# A minibinder against a bacterial EVE domain-containing protein

This site on a bacterial EVE domain-containing protein sets aromatic and aliphatic side chains among acids and bases, many of them on loops. The chemical problem is to cover the nonpolar groups while giving their charged neighbours either a partner or continued access to water.

Target sequence: MSITRDFAILAPVPEMHLISGKETCDREQKVAFGSQAWELFREVDKLRNGDDVEVFIYASQAEKTILEVTWHGVYVGHKDSRNGRYPGDKKFRPSSSASDSPTWAVYWEVQELKQLPEADCIQIVSLRGFRKKSNYQSFIPDKPLLIEHP

Starting binder, 92 residues in four helices: MRPAVREFIEAFEELARLRNAPDVGSPEGQERHFALLDRMREAVDEVLEAGDAEAIREIYAYLEQHESETSSVAGLERMWEALEEAVEAASQ

Co-folded model of the target and the binder:
Amino acid sequence: MSITRDFAILAPVPEMHLISGKETCDREQKVAFGSQAWELFREVDKLRNGDDVEVFIYASQAEKTILEVTWHGVYVGHKDSRNGRYPGDKKFRPSSSASDSPTWAVYWEVQELKQLPEADCIQIVSLRGFRKKSNYQSFIPDKPLLIEHP
Amino acid sequence: MRPAVREFIEAFEELARLRNAPDVGSPEGQERHFALLDRMREAVDEVLEAGDAEAIREIYAYLEQHESETSSVAGLERMWEALEEAVEAASQ
């Protein structure tokens, strides 16, 4: 499966789920995160036409607010929830969210999840929305969105 | 404020609330999502068709102030692109 260079995903994920999710991803070769953004991931799947997609991750709910992408992974698809819960194997869920009471509309799946070295972190203000001519202003992403591949 | 601009903003804010609701992915939630996008698209089409430069700029400025939401909904992104093109054409 190839990785598209036509666009990418910018997504917030709580820091605790990234830390435990990396452990899951290293062990199981995939990790699943919950989201209410059912429409976005349907659009991603339409655009990617089966290719994998790079995902640039902002660690939300961290002790310090840093307007940087500090995590990276490869989006390989999503699953609609079953009664709000992940329909795949629970071993793919981060331990910090595996028995969580919040339900989600979809679960999106990531391979090769890693924290970026400091030199490779990306300022969010340098990213550009998919098909936009200007870079983002100083906003903090609160939902997944499409970006031009950095 | 022009009625189309008000209608757009009201629908936008309603969509933002819906996207945070626990049942957003339900069939009813999805239907409401698209109905709100249709209302916004109708308002945008109205101001573009009329050539109402001030209303066009007002909606465009609103979307720029809400980049996170606008960039996370494909229908809004397409509207934003169309409005940007119209604003640029008027600035020549």

Every structure and every effect on binding described here comes from computation, not experiment. Each candidate is made from the parent, the best design so far, and compared with it. Target residues are always identified as such, and all others belong to the binder.

1. The edits are Q to Y at position 30, E to L at 67 and W to D at 80. Q30, in helix 2, lies against target W38 and hydrogen-bonds to target R42. E67, in helix 3, meets target Y136 and the backbone of target Q137, while W80, in helix 4, rests on target K132. The binder with these edits is predicted to be a far weaker hit than the parent, which stands. No reliable pose emerges, and with three contact points changed together, the loss cannot be assigned to one.

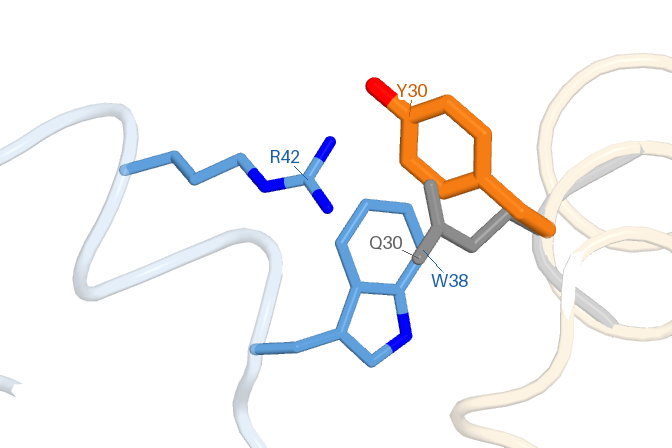
Q to Y at position 30, laid onto the parent's pose near target W38 and R42, with the old side chain gray, the new one orange and target residues blue. Throughout, dashed lines are the polar contacts of just the one model drawn; the text follows the consensus of the predictions, so the two can differ.

2. This candidate takes F to Y at position 34 in helix 2 and G to S at 75 in helix 4. F34 contacts target W38, and G75 grazes target E39. Following these edits, the binder is expected to bind about as strongly as before, and the parent stays. Y34 keeps the aromatic contact, while S75 finds no steady partner. Elsewhere, a new salt bridge from E69 to target K143 may offset a lost hydrogen bond from S71 to target Y136.

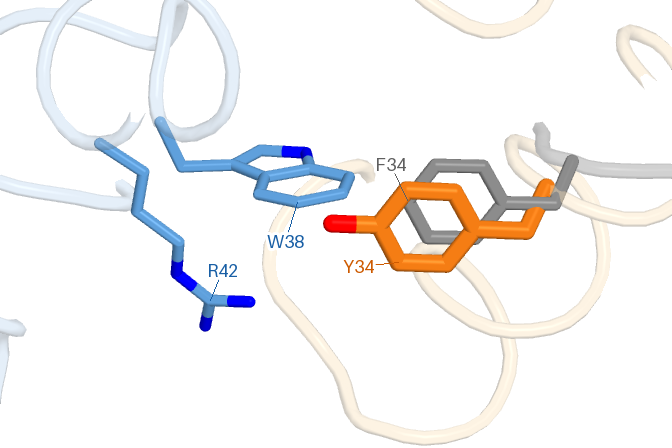
F to Y at position 34, with target W38 and R42.

3. The edits are V to I at position 73, a loop residue that skims target E39, and S to A at 91, a helix 4 residue with no lasting target contact. Put simply, the modelled binder sticks much as before, so neither edit is kept. Both positions remain peripheral, which probably explains the indifference. E67 gains contact with target F139, and S71 loses its hydrogen bond to target Y136.

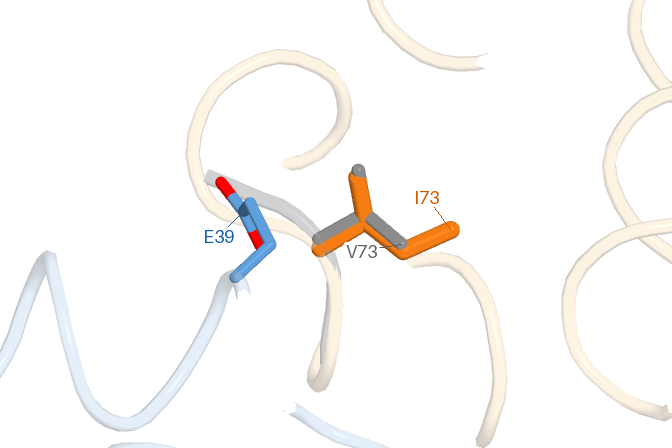
V to I at position 73, with target E39.

4. G to Y at position 25 accompanies E to W at 88. G25 sits in a loop, lightly touching target W38 and A105, and E88 in helix 4 forms a salt bridge with target K133. If the binder acquires both edits, the complex is predicted to be far less stable, so the parent remains. The binder cannot be placed with confidence. The loop may need glycine's small size or flexibility, but removing the acid at 88 could also be responsible.

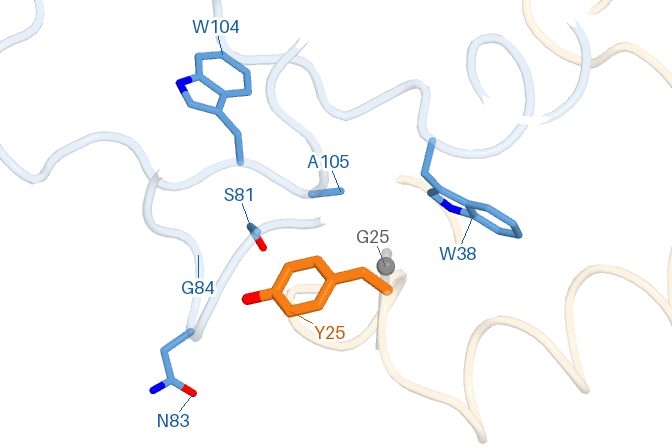
G to Y at position 25, with target residues including W38, W104 and A105.

5. The edits are R to A at position 19 and E to F at 67. R19, in helix 1, lies against target K143 despite their like charges, and E67 contacts target Y136 and Q137. Under these edits, computed binding is far worse, and both are dropped. There is no dependable pose to explain why. Any relief of charge repulsion at 19 appears to be outweighed by other losses.

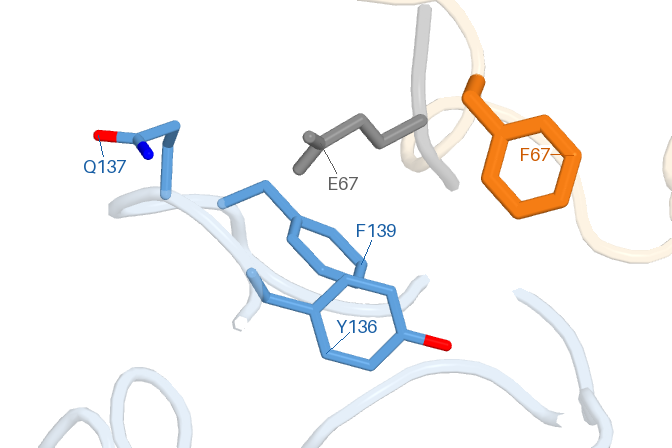
E to F at position 67, laid onto the parent's pose near target Y136, Q137 and F139.

6. This candidate combines H to M at position 33, V to I at 73 and G to S at 75. H33, in helix 2, contacts target W38 and E39, while V73 and G75 only brush that glutamate. The binder with these edits is a stronger predicted hit and becomes the parent. M33 lies against target W38, I73 stays marginal, and S75 engages target E39 through backbone and side-chain hydrogen bonds. R19 gains a salt bridge to target D142 and E67 one to target K132, although S71 loses its bond to target Y136. Flexible methionine plausibly suits the indole ring, as serine suits the carboxylate. The edits at 73 and 75 bring no gain in candidates 3 and 2, which points to M33 or to the combination without distinguishing them.

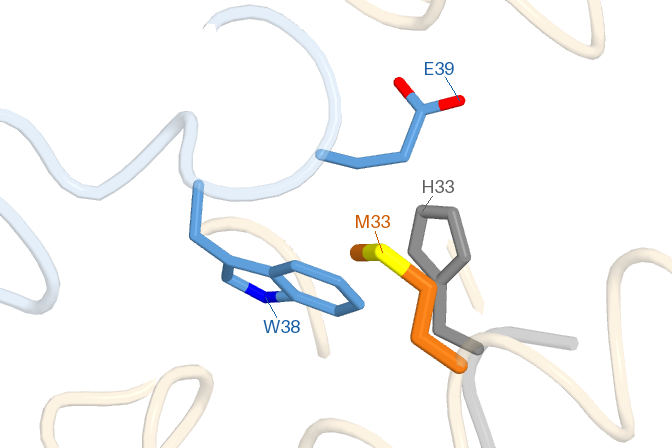
H to M at position 33, with target W38 and E39.

7. The edits are A to V at position 16, a helix 1 residue without a steady target partner, and Q to V at 30, where glutamine spans target W38 and R42. Following these edits, the binder is expected to bind far more weakly, and the parent is retained. No trustworthy pose is found. Valine cannot reproduce glutamine's side-chain hydrogen bond, and its branching may also unsettle either helix.

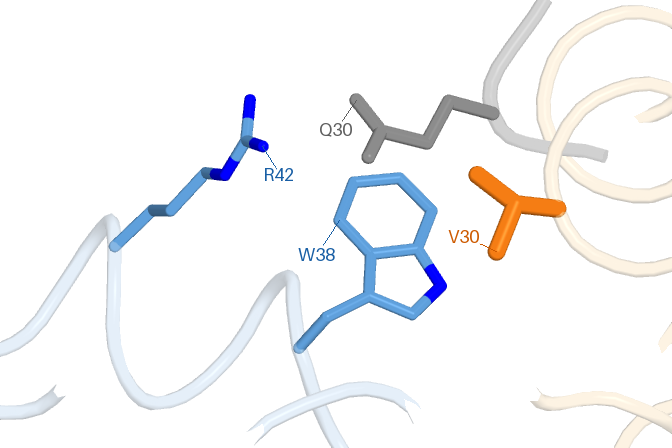
Q to V at position 30, with target W38 and R42.

8. M to E at position 33 comes with S to D at 72. M33 rests on target W38, and loop residue S72 lies just within reach of target E39, L40 and K143 to L145. Put simply, the pair makes the modelled binder stick far less tightly, and it is discarded. The pose is uncertain, but both new carboxylates would lie near target E39, where repulsion and loss of hydration are plausible costs.

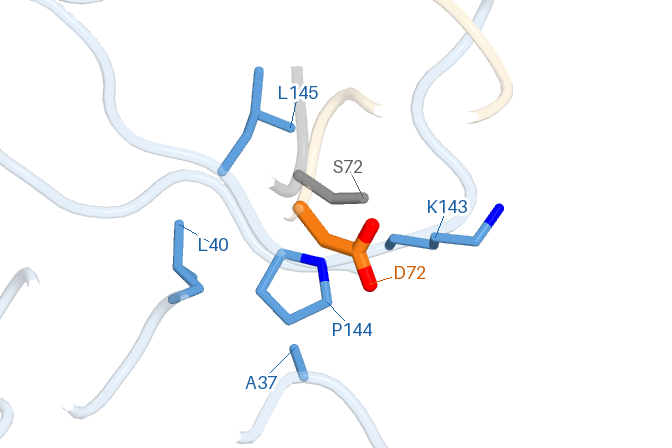
S to D at position 72, with target A37, L40, K143, P144 and L145.

9. The edits are adjacent in helix 4: E to D at position 77 and R to Y at 78. E77 makes glancing contact with target F130 and K132, and R78 forms a salt bridge with target E43. With both edits, the complex is predicted to be more stable, and this candidate becomes the parent. D77 now pairs with target K132, while Y78 lies along target E43 and hydrogen-bonds to it. The shorter acid may place its charge better, and tyrosine offers both a broad surface and a hydroxyl, but their shares are unresolved.

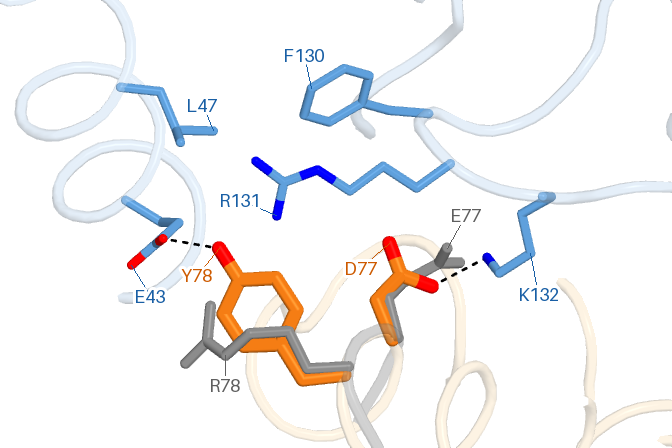
R to Y at position 78 and E to D at 77, with target E43, L47, F130, R131 and K132.

10. The edits are S to D at position 71, S to D at 75 and Y to R at 78. Loop residue S71 touches target L145, S75 hydrogen-bonds to target E39, and Y78 engages target E43. Under these edits, computed binding is far worse, so the parent stands. Yet D71 forms a salt bridge with target K132 and hydrogen bonds with target Y136 and L146, and R78 regains its bridge to target E43. Against this, D75 loses the bonds to target E39, R19 its bridge to target D142, and N20 its bond to target K143. An acid facing an acid at 75 is a likely liability, and attractive local contacts need not add up to a better interface.

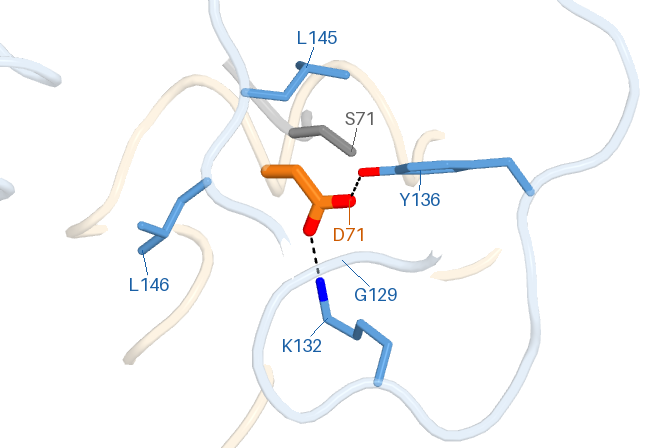
S to D at position 71, with target K132, Y136, L145 and L146.

11. This candidate takes S to E at position 72 and S to K at 75. In the parent, S72 now rests against target K143, and S75 holds target E39. The binder with these edits is a far weaker predicted hit and is set aside. Although both new charges seem complementary to those neighbours, no convincing pose results. There may be too little room here for long side chains.

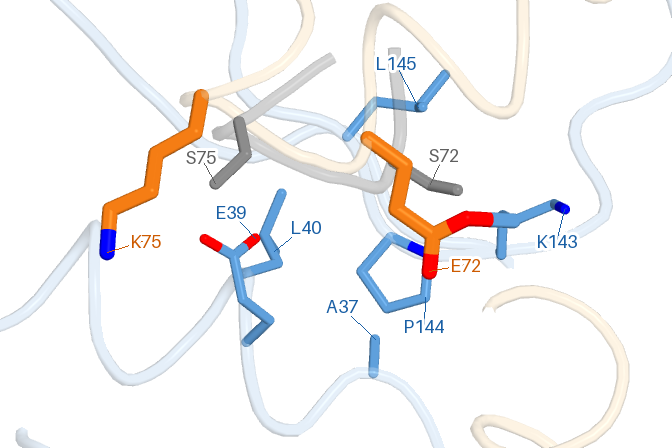
S to E at position 72 and S to K at 75, with target residues including E39, L40 and K143.

12. The edits are S to A at position 72, beside target K143, and S to H at 75, the hydrogen-bond partner of target E39. Following them, the binder is expected to bind far more weakly, leaving the parent in place. Its position on the target is unresolved. Alanine adds no bulk, so suspicion falls on the larger histidine, though the hydroxyl lost at 72 cannot be excluded.

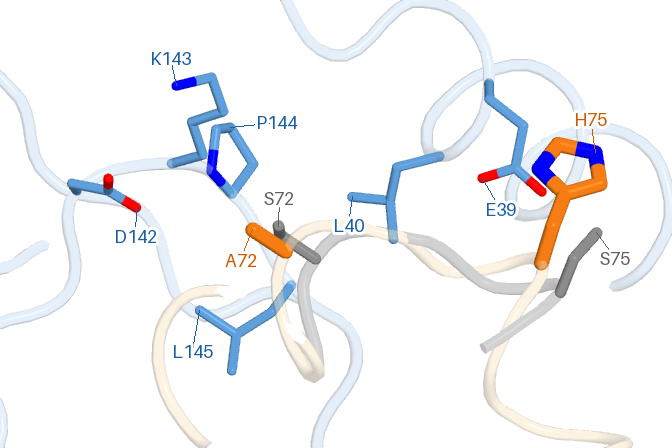
S to A at position 72 and S to H at 75, laid onto the parent's pose near target E39, L40 and D142 to L145.

13. F to Y at position 34 is paired with A to L at 90. F34 leans on target W38, while A90 in helix 4 has no persistent target contact. Put simply, these edits make the modelled binder stick more tightly, and it becomes the parent. Y34 preserves the ring contact and adds a hydrogen bond to target R42, while L90 stays off the interface. The hydroxyl is the likelier cause, although leucine could act through the fold. The same tyrosine lacks this bond in candidate 2, so its value may depend on its surroundings.

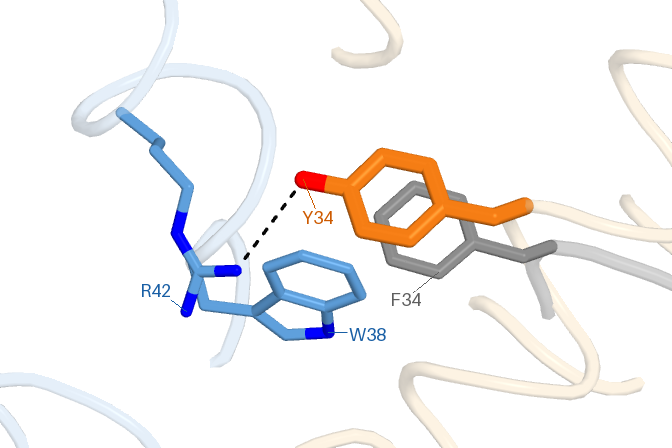
F to Y at position 34, with target W38 and R42.

14. The edits are R to Y at position 19 and Q to F at 30. R19 pairs with target D142 alongside target K143, and Q30 engages target W38 and R42. If the binder acquires these rings, the complex is predicted to be far less stable, and neither is adopted. Both touch target W38, and F30 also reaches target R42 and D80. However, the salt bridge at 19 and the hydrogen bond at 30 disappear, as do V24's backbone bond to target W38 and M33's contact with target E39. Added aromatic surface seems a poor exchange for these interactions.

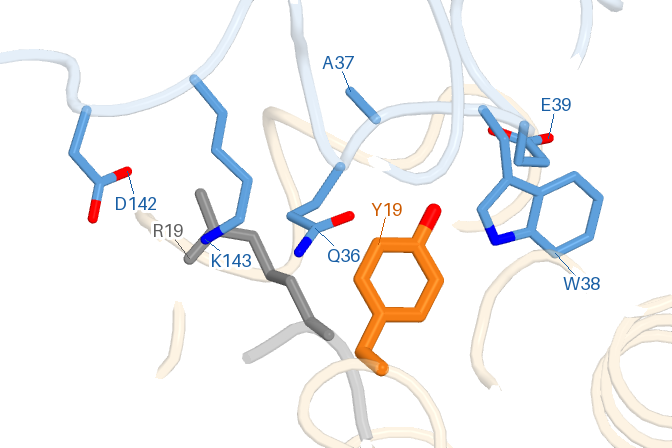
R to Y at position 19, with target Q36 to E39, D142 and K143.

15. This candidate takes S to G at position 72 and Y to A at 78. S72 adjoins target K143, and Y78 in the present parent lies against target R131. Under these edits, computed binding is essentially unaffected, and the parent is kept. A78 has no steady contact, but G72 makes a backbone-to-backbone hydrogen bond with target P144, and S71 gains contacts with target D142 and K143. Either the loop compensates for the missing ring, or that ring contributes little.

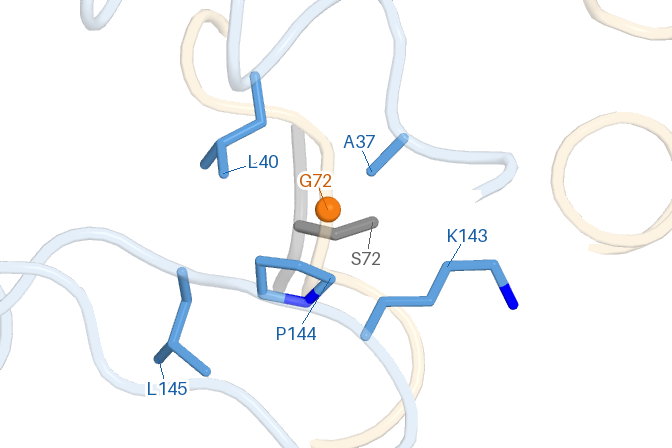
S to G at position 72, with target A37, L40, K143, P144 and L145.

16. The edits are Y to L at position 60 and A to F at 74. Y60, in helix 3, makes no regular target contact. A74, in helix 4, nestles against target L40 and E43 and makes a backbone hydrogen bond to target E39. The binder with these edits is predicted to be a far weaker hit, and the parent stays. F74 keeps the bond and reaches target L47 and L146, but leaves target L40. These contacts do not readily explain so large a loss. The ring may crowd the interface, or Y60 may support the binder's fold.

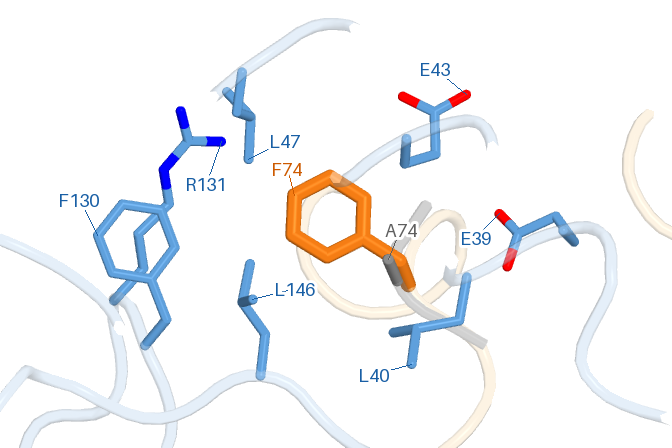
A to F at position 74, with target residues including E39, L40, E43, L47 and L146.

The best design overall is candidate 13, predicted to bind far better than the start. It carries M33, I73 and S75 from candidate 6, D77 and Y78 from candidate 9, and its own Y34 and L90.

Final sequence: MRPAVREFIEAFEELARLRNAPDVGSPEGQERMYALLDRMREAVDEVLEAGDAEAIREIYAYLEQHESETSSIASLDYMWEALEEAVEALSQ

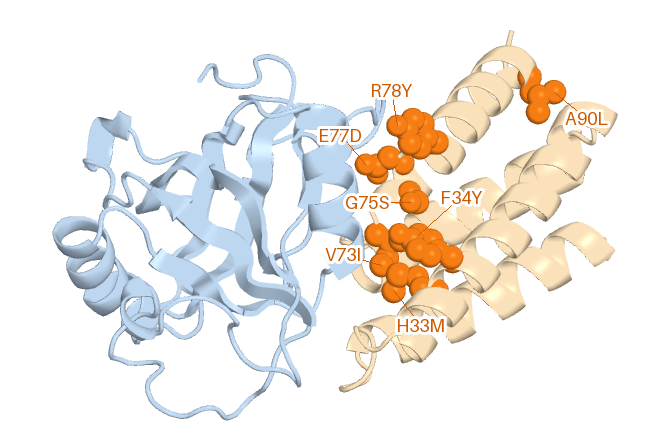
The final complex, with the target pale blue, the binder pale orange and side chains that differ from the start as orange spheres.

The predictions favor a binder that surrounds target W38 with nonpolar surface while keeping the nearby hydrogen bonds. V24 and M33 supply aliphatic contact, and Q30 and Y34 both touch the ring and bond to target R42. Beside them, basic R19 pairs with target D142, and the amide of N20 meets target K143.

Near target E39 and L40, the predictions favor small, uncharged residues: serine or glycine at 72, alanine at 74 and a hydrogen-bonding serine at 75. An acid at 67 and tryptophan at 80 attend to target K132, while position 78 appears more forgiving. The changes to avoid are bulk or charge at 72 and 75, a large ring at 25 or 74, an acid at 33, and hydrophobic or aromatic replacements for R19, Q30 and E67. Each of these cautions is inferred from edits made in combination.